The target is an antitoxin Xre/MbcA/ParS-like toxin-binding domain-containing protein from Cyclobacteriaceae, possibly one domain of it: MAYASKKYSFPSRLTESQGISSFQEGREEYYFFKQDLGYATVAEPLLVEERFRLSETMVLFDYFQYTQAEIAVLMEVDPSTLVRWKKDDRLLTKLLTKSIKDMDKIVAKGIRIFGSEELFSTWLHTINEALGAQKPVDILLHPRGIDLVDQALDAMSWGTVF

The starting design is a 79-residue minibinder: SREEMIEKLIERIEKVLEYIEEVAKEIKEIQEEIAKVSPSDSEEIEKLREKLKKKQDKFKVLTMQLKQLLLRLLFVMSQ

A model of the two together, with the target as the first chain:
Amino acid sequence: MAYASKKYSFPSRLTESQGISSFQEGREEYYFFKQDLGYATVAEPLLVEERFRLSETMVLFDYFQYTQAEIAVLMEVDPSTLVRWKKDDRLLTKLLTKSIKDMDKIVAKGIRIFGSEELFSTWLHTINEALGAQKPVDILLHPRGIDLVDQALDAMSWGTVF
Amino acid sequence: SREEMIEKLIERIEKVLEYIEEVAKEIKEIQEEIAKVSPSDSEEIEKLREKLKKKQDKFKVLTMQLKQLLLRLLFVMSQ
Repeated sequence: MAYASKKYSFPSRLTESQGISSFQEGREEYYFFKQDLGYATVAEPLLVEERFRLSETMVLFDYFQYTQAEIAVLMEVDPSTLVRWKKDDRLLTKLLTKSIKDMDKIVAKGIRIFGSEELFSTWLHTINEALGAQKPVDILLHPRGIDLVDQALDAMSWGTVF
Repeated sequence: SREEMIEKLIERIEKVLEYIEEVAKEIKEIQEEIAKVSPSDSEEIEKLREKLKKKQDKFKVLTMQLKQLLLRLLFVMSQ
């Protein structure tokens, strides 16, 4: 059975009282994967190394509108391996988990800069001349791509300092 | 070199202006399509308004890119 990627729709993720304005004021570091230790309150005296299960990451990849082939590139596996990982809900490595959390920091920053999920998604999917005429979402698939997109976002906010 | 950076920035600005012109033309075309549709055909109007919104968002993103490149050019020229 093949897993089908659900196309991301842009309903408000936040209630009216918790809308995009509230998110921007809160200066949250993550957007989809909050720094939430609710499951870890039982193990508070222990350091719990955070590793995502593959299923937990799909909301981010749906937002980016990545195909299965693109997800396989990001995970550095063959597409057939990704199918198996989806079947057993593979526990990702610490390094891959860290990279995915860093991608979510990009989302939090981008939505704060652009003011909406939809507008930031448009920026992600628009050819950016400062990034070598590539879409930022495609840059994020490459090794150092997170840093490059982060720098591009900083340049956007630097231009609004007046 | 400073001269080479300025030339490259100008080239990038010209490319973004081309993209802006293309999107502006598409926006005008969609607005003209909306004007031709019967006001009672609410399904077609909604479809066209969604298409228009996507192009308007792309226009906003491109103008923000242009602003960034222009500020970068001014910075390099002030060095």

Binder helix 1 meets the target's loop residue E129 through R12, K15, V16 and Y19. Binder helix 2 lies across a largely nonpolar surface, including target F114, L119, T122, W123, T126, A155 and M156, with E118 at its edge. All structures and effects come from computation, not experiment. Mutations always refer to the binder.

## Candidate 1

Within the binder, changing R to E at position 12, L to P at 71 and R to E at 72 decreases predicted affinity. Originally R12 touches target E129, L71 touches target G159, and R72 has no stable partner. The variant cannot be placed reliably. Charge repulsion from E129 and proline's disruption of helix 2 are both plausible causes.

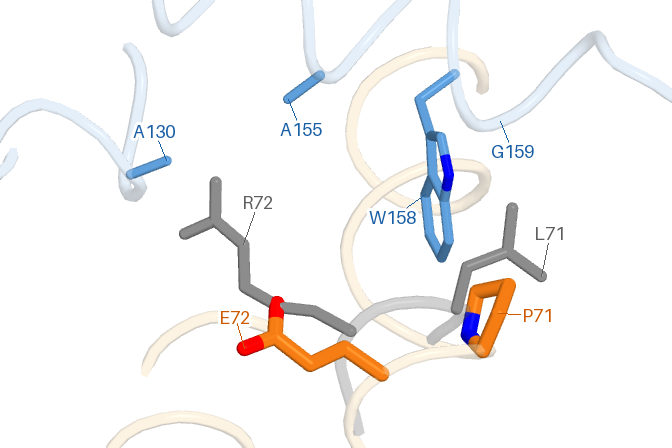
L to P at 71 and R to E at 72, overlaid on the earlier pose near target A155, W158 and G159, with old side chains gray, new ones orange and target residues blue. In every panel, a dashed line is a polar contact in that particular model; the discussion ignores those that don't recur across predictions.

## Candidate 2

Relative to the running best, the variant with M to F at position 64, Q to K at 65 and R to Q at 72 is predicted to bind far worse. M64 ordinarily rests against target F114 and M156, while Q65 hydrogen-bonds to the target's I127 backbone. No dependable arrangement emerges; a rigid ring may fit poorly, or lysine may miss that bond.

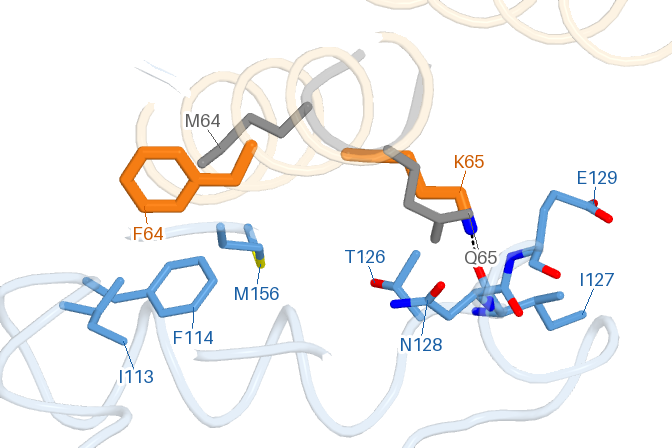
M to F at 64 and Q to K at 65, with target F114, I127, N128 and M156.

## Candidate 3

Against the running best, the variant with K to S at position 8 wins on predicted affinity and is carried forward. Neither residue at this helix 1 position consistently touches the target, so contacts do not explain the gain.

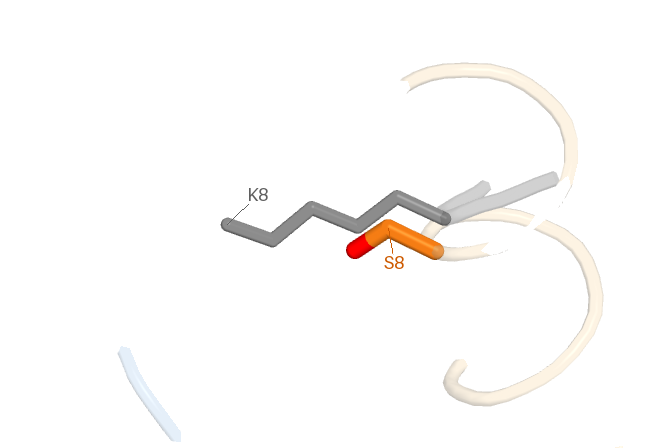
K to S at 8, with no target residue near enough to draw.

## Candidate 4

Engineered into the running best, Y to I at position 19 and D to T at 57 greatly loosen predicted binding. Y19 donates a hydrogen bond to target E129, which isoleucine cannot do, and D57 lies against target L119 and T122. The new placement is uncertain, and neither mutation is isolated.

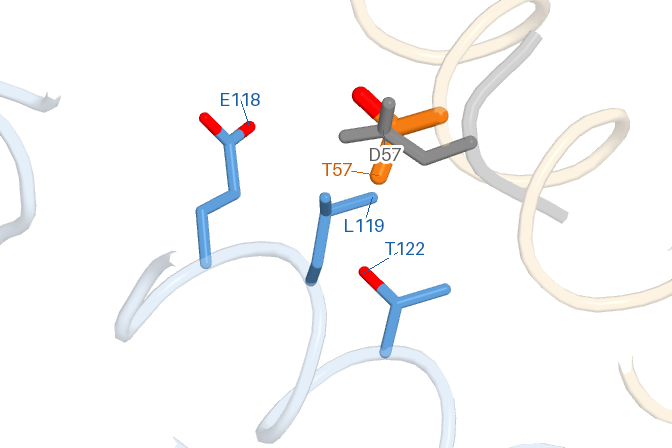
D to T at 57, with target E118, L119 and T122.

## Candidate 5

Changing Y to N at position 19, V to M at 61 and M to Y at 64 sharply decreases predicted affinity. V61 normally nestles against target T122, W123 and T126, beside M64. The model finds no convincing complex. Larger side chains may crowd this surface, and asparagine may fall short of target E129.

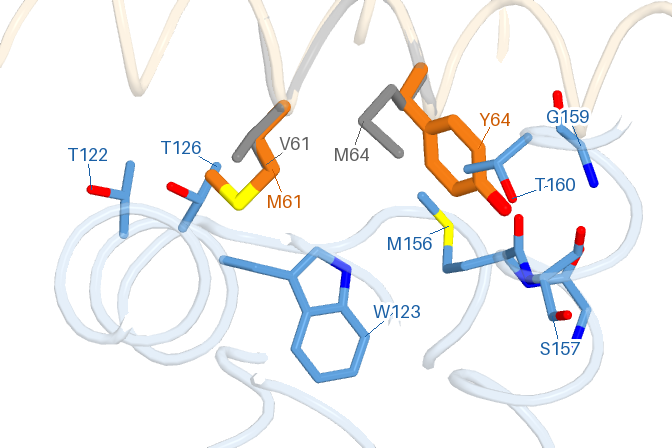
V to M at 61 and M to Y at 64, overlaid on the earlier pose near target T122, W123, T126 and M156.

## Candidate 6

Relative to the running best, the variant with L to W at position 62 and Q to V at 68 is predicted to bind better, and both mutations are kept. Where L62 touches only target T126, W62 also reaches I127. In the running best Q68 touches target A155; V68 adds M156. Binder K58 also gains contact with T126. Broader nonpolar packing likely helps, though the two contributions cannot be separated.

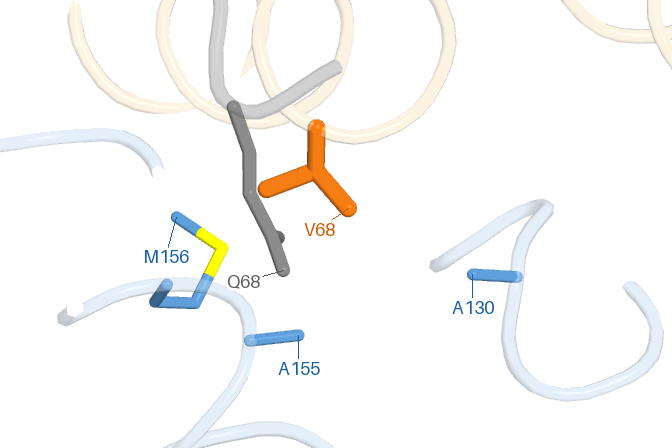
Q to V at 68, with target A130, A155 and M156.

## Candidate 7

Against the running best, the variant with D to Y at position 57 and V to S at 61 loses heavily on predicted affinity. Both original residues contact target T122, and the variant has no trustworthy placement. Small, polar serine may leave target W123 poorly covered, or tyrosine may be too bulky.

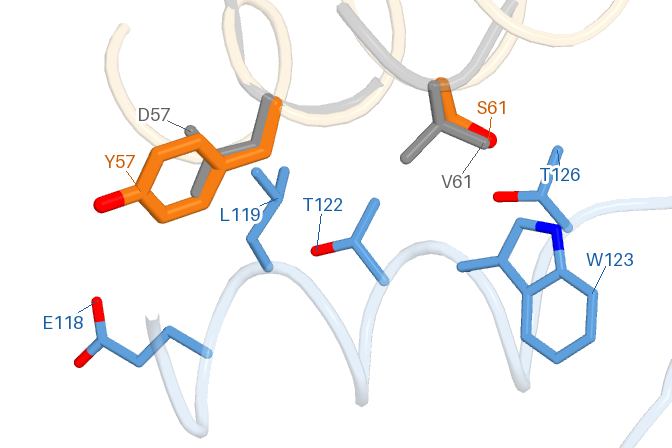
D to Y at 57 and V to S at 61, overlaid on the earlier pose near target E118, L119, T122, W123 and T126.

## Candidate 8

Engineered together, R to H at position 12, M to Q at 64 and K to E at 67 greatly loosen predicted binding. R12 contacts target E129, whereas K67 only grazes target G159. The new contacts are unresolved, but polar glutamine may be a poor substitute for methionine against target F114 and M156.

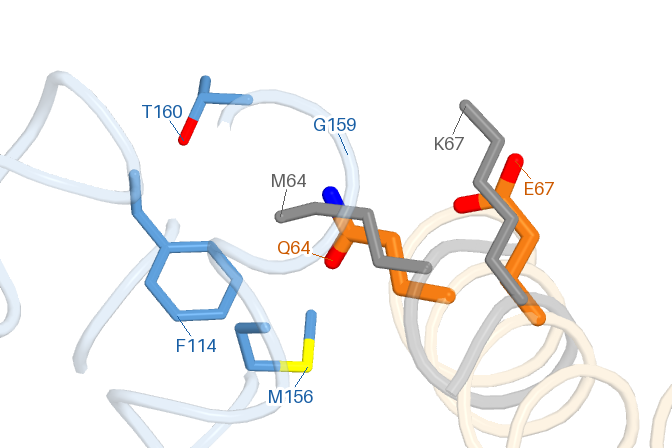
M to Q at 64 and K to E at 67, with target F114, M156 and G159.

## Candidate 9

Within the binder, changing R to M at position 12, K to R at 15 and L to R at 71 increases predicted affinity, and all three are retained. M12 preserves the contact with target E129, and R15 adds a salt bridge to it that K15 lacks. Position 71 shifts from target F162 to W158, whose ring can suit arginine. Either new interaction could underlie the gain.

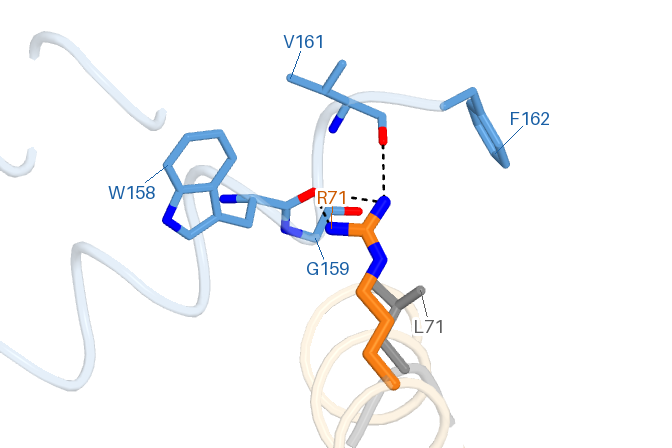
L to R at 71, with target W158, G159, V161 and F162.

## Candidate 10

Relative to the running best, the variant with K to M at position 47 and K to Q at 54 is expected to bind far worse. K47 has no lasting target contact, K54 merely brushes target Y3, and the variant's position is indeterminate. These sparse contacts do not account for the loss.

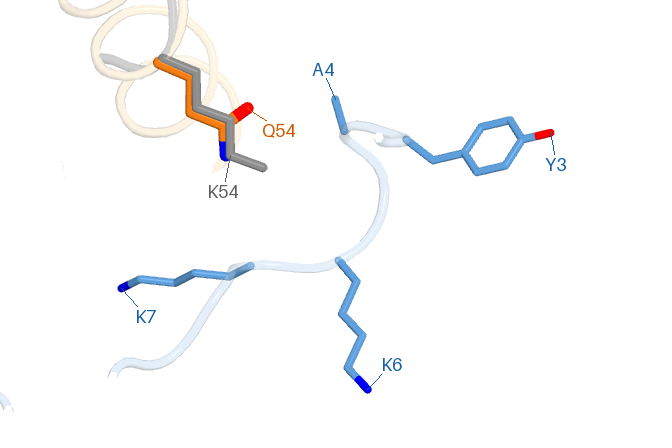
K to Q at 54, overlaid on the earlier pose near target Y3, A4, K6 and K7.

## Candidate 11

Against the running best, K to R at position 53 roughly ties on predicted affinity and is not adopted. The K53 salt bridge to target E118 gives way to a glancing contact, while binder R71 picks up target G159. The bridge may therefore be dispensable.

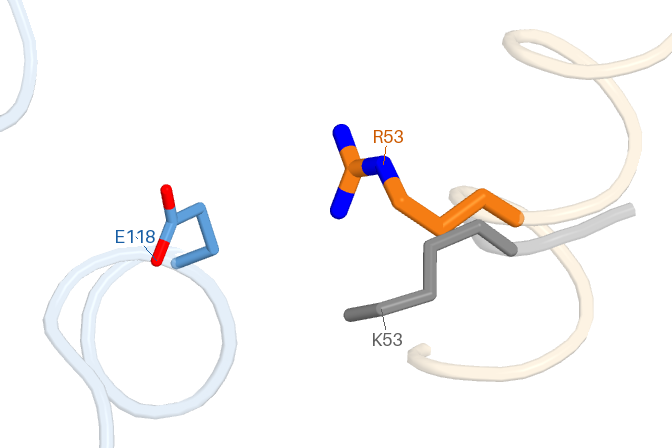
K to R at 53, with target E118.

## Candidate 12

Engineered into the running best, D to L at position 57 approximately preserves predicted binding, and aspartate stays. Leucine removes a negative charge near target E118 and packs against E118 and T122, but gives up L119. These effects may offset one another.

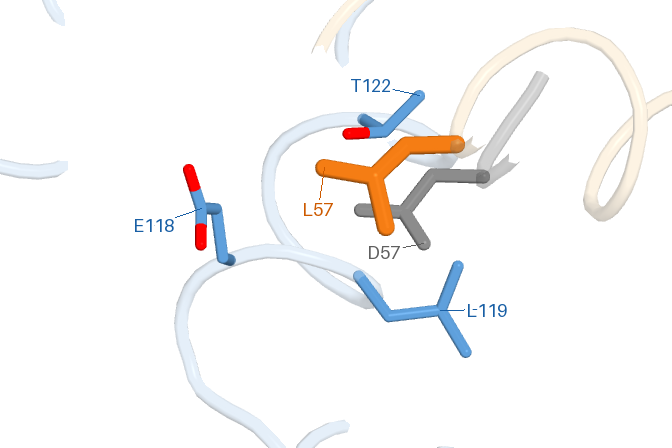
D to L at 57, with target E118, L119 and T122.

## Candidate 13

Changing I to Q at position 10 and K to R at 53 decreases predicted affinity. Here R53 maintains the salt bridge to target E118, but binder Q65 loses a hydrogen bond to the target's E129 backbone. Neither I10 nor Q10 steadily contacts the target. Because the arginine alone is about neutral, glutamine is the likelier cause, perhaps by disturbing the binder's own packing.

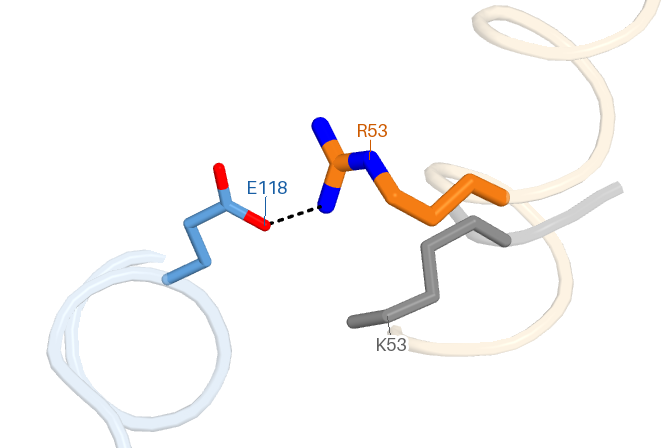
K to R at 53, with target E118.

## Candidate 14

Relative to the running best, the variant with E to W at position 50, K to H at 53 and M to E at 64 is predicted to bind far worse. E50 has no regular target partner, and K53 pairs with target E118. No reliable geometry results. Placing a charge where M64 meets nonpolar target F114 and M156 is a plausible liability.

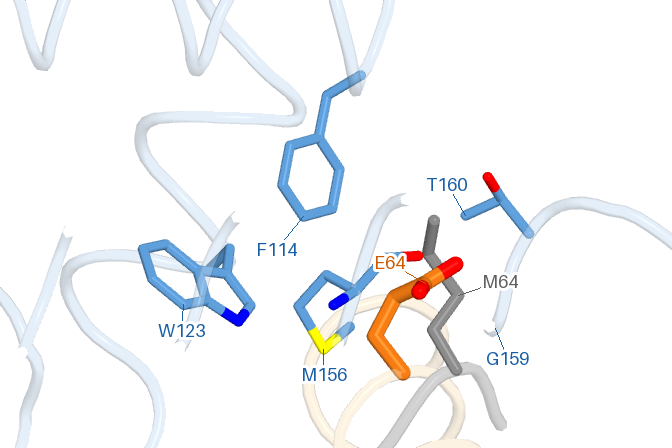
M to E at 64, overlaid on the earlier pose near target F114, W123 and M156.

## Candidate 15

Against the running best, the variant with Y to W at position 19, K to E at 54 and V to E at 68 loses heavily on predicted affinity. Its contacts cannot be assigned. Tryptophan lacks the hydroxyl that Y19 offers target E129, and glutamate likely suits target A155 and M156 less well than valine.

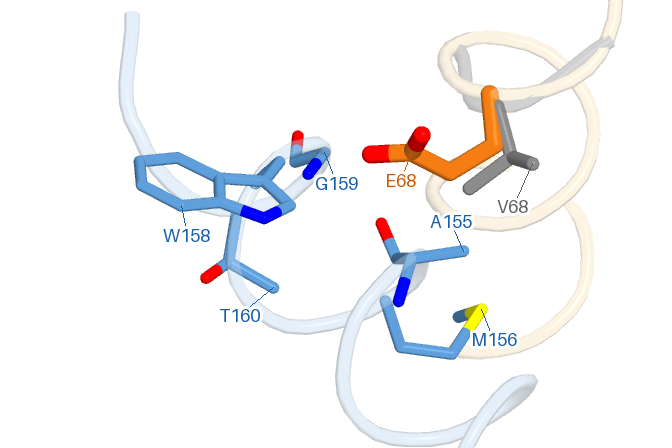
V to E at 68, overlaid on the earlier pose near target A155, M156 and W158.

## Final design and target preferences

The best design overall is candidate 9: SREEMIESLIEMIERVLEYIEEVAKEIKEIQEEIAKVSPSDSEEIEKLREKLKKKQDKFKVWTMQLKVLLRRLLFVMSQ

It carries S8, M12, R15, W62, V68 and R71. Its interface is modelled with confidence, and it is predicted to bind far better than the starting design.

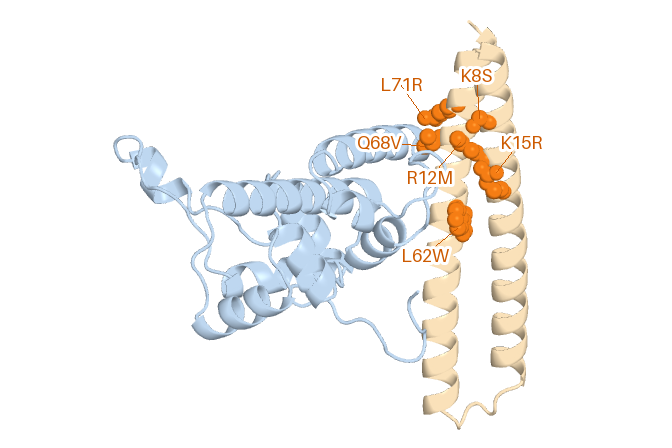
The final complex, with the target pale blue, the binder pale orange and side chains differing from the start as orange spheres.

The predictions favor a nonpolar face on binder helix 2: compact V61 against target T122, W123 and T126, broad W62 against T126 and I127, flexible M64 against F114 and M156, and small V68 against A155 and M156. Around this face they favor binder R15 and Y19 as charged and hydrogen-bonding partners for target E129, Q65 for the target loop backbone, and R71 beside target W158. Near target E118, the binder tolerates arginine at 53 or leucine at 57.

The predictions disfavor replacing binder Y19, V61 or M64, putting glutamate at 12 or 68, and putting proline in helix 2. Each of these changes occurs only alongside others, so the individual warnings remain inferences. Binder positions with little or no target contact, such as 10, 47 and 54, should not be assumed free to vary.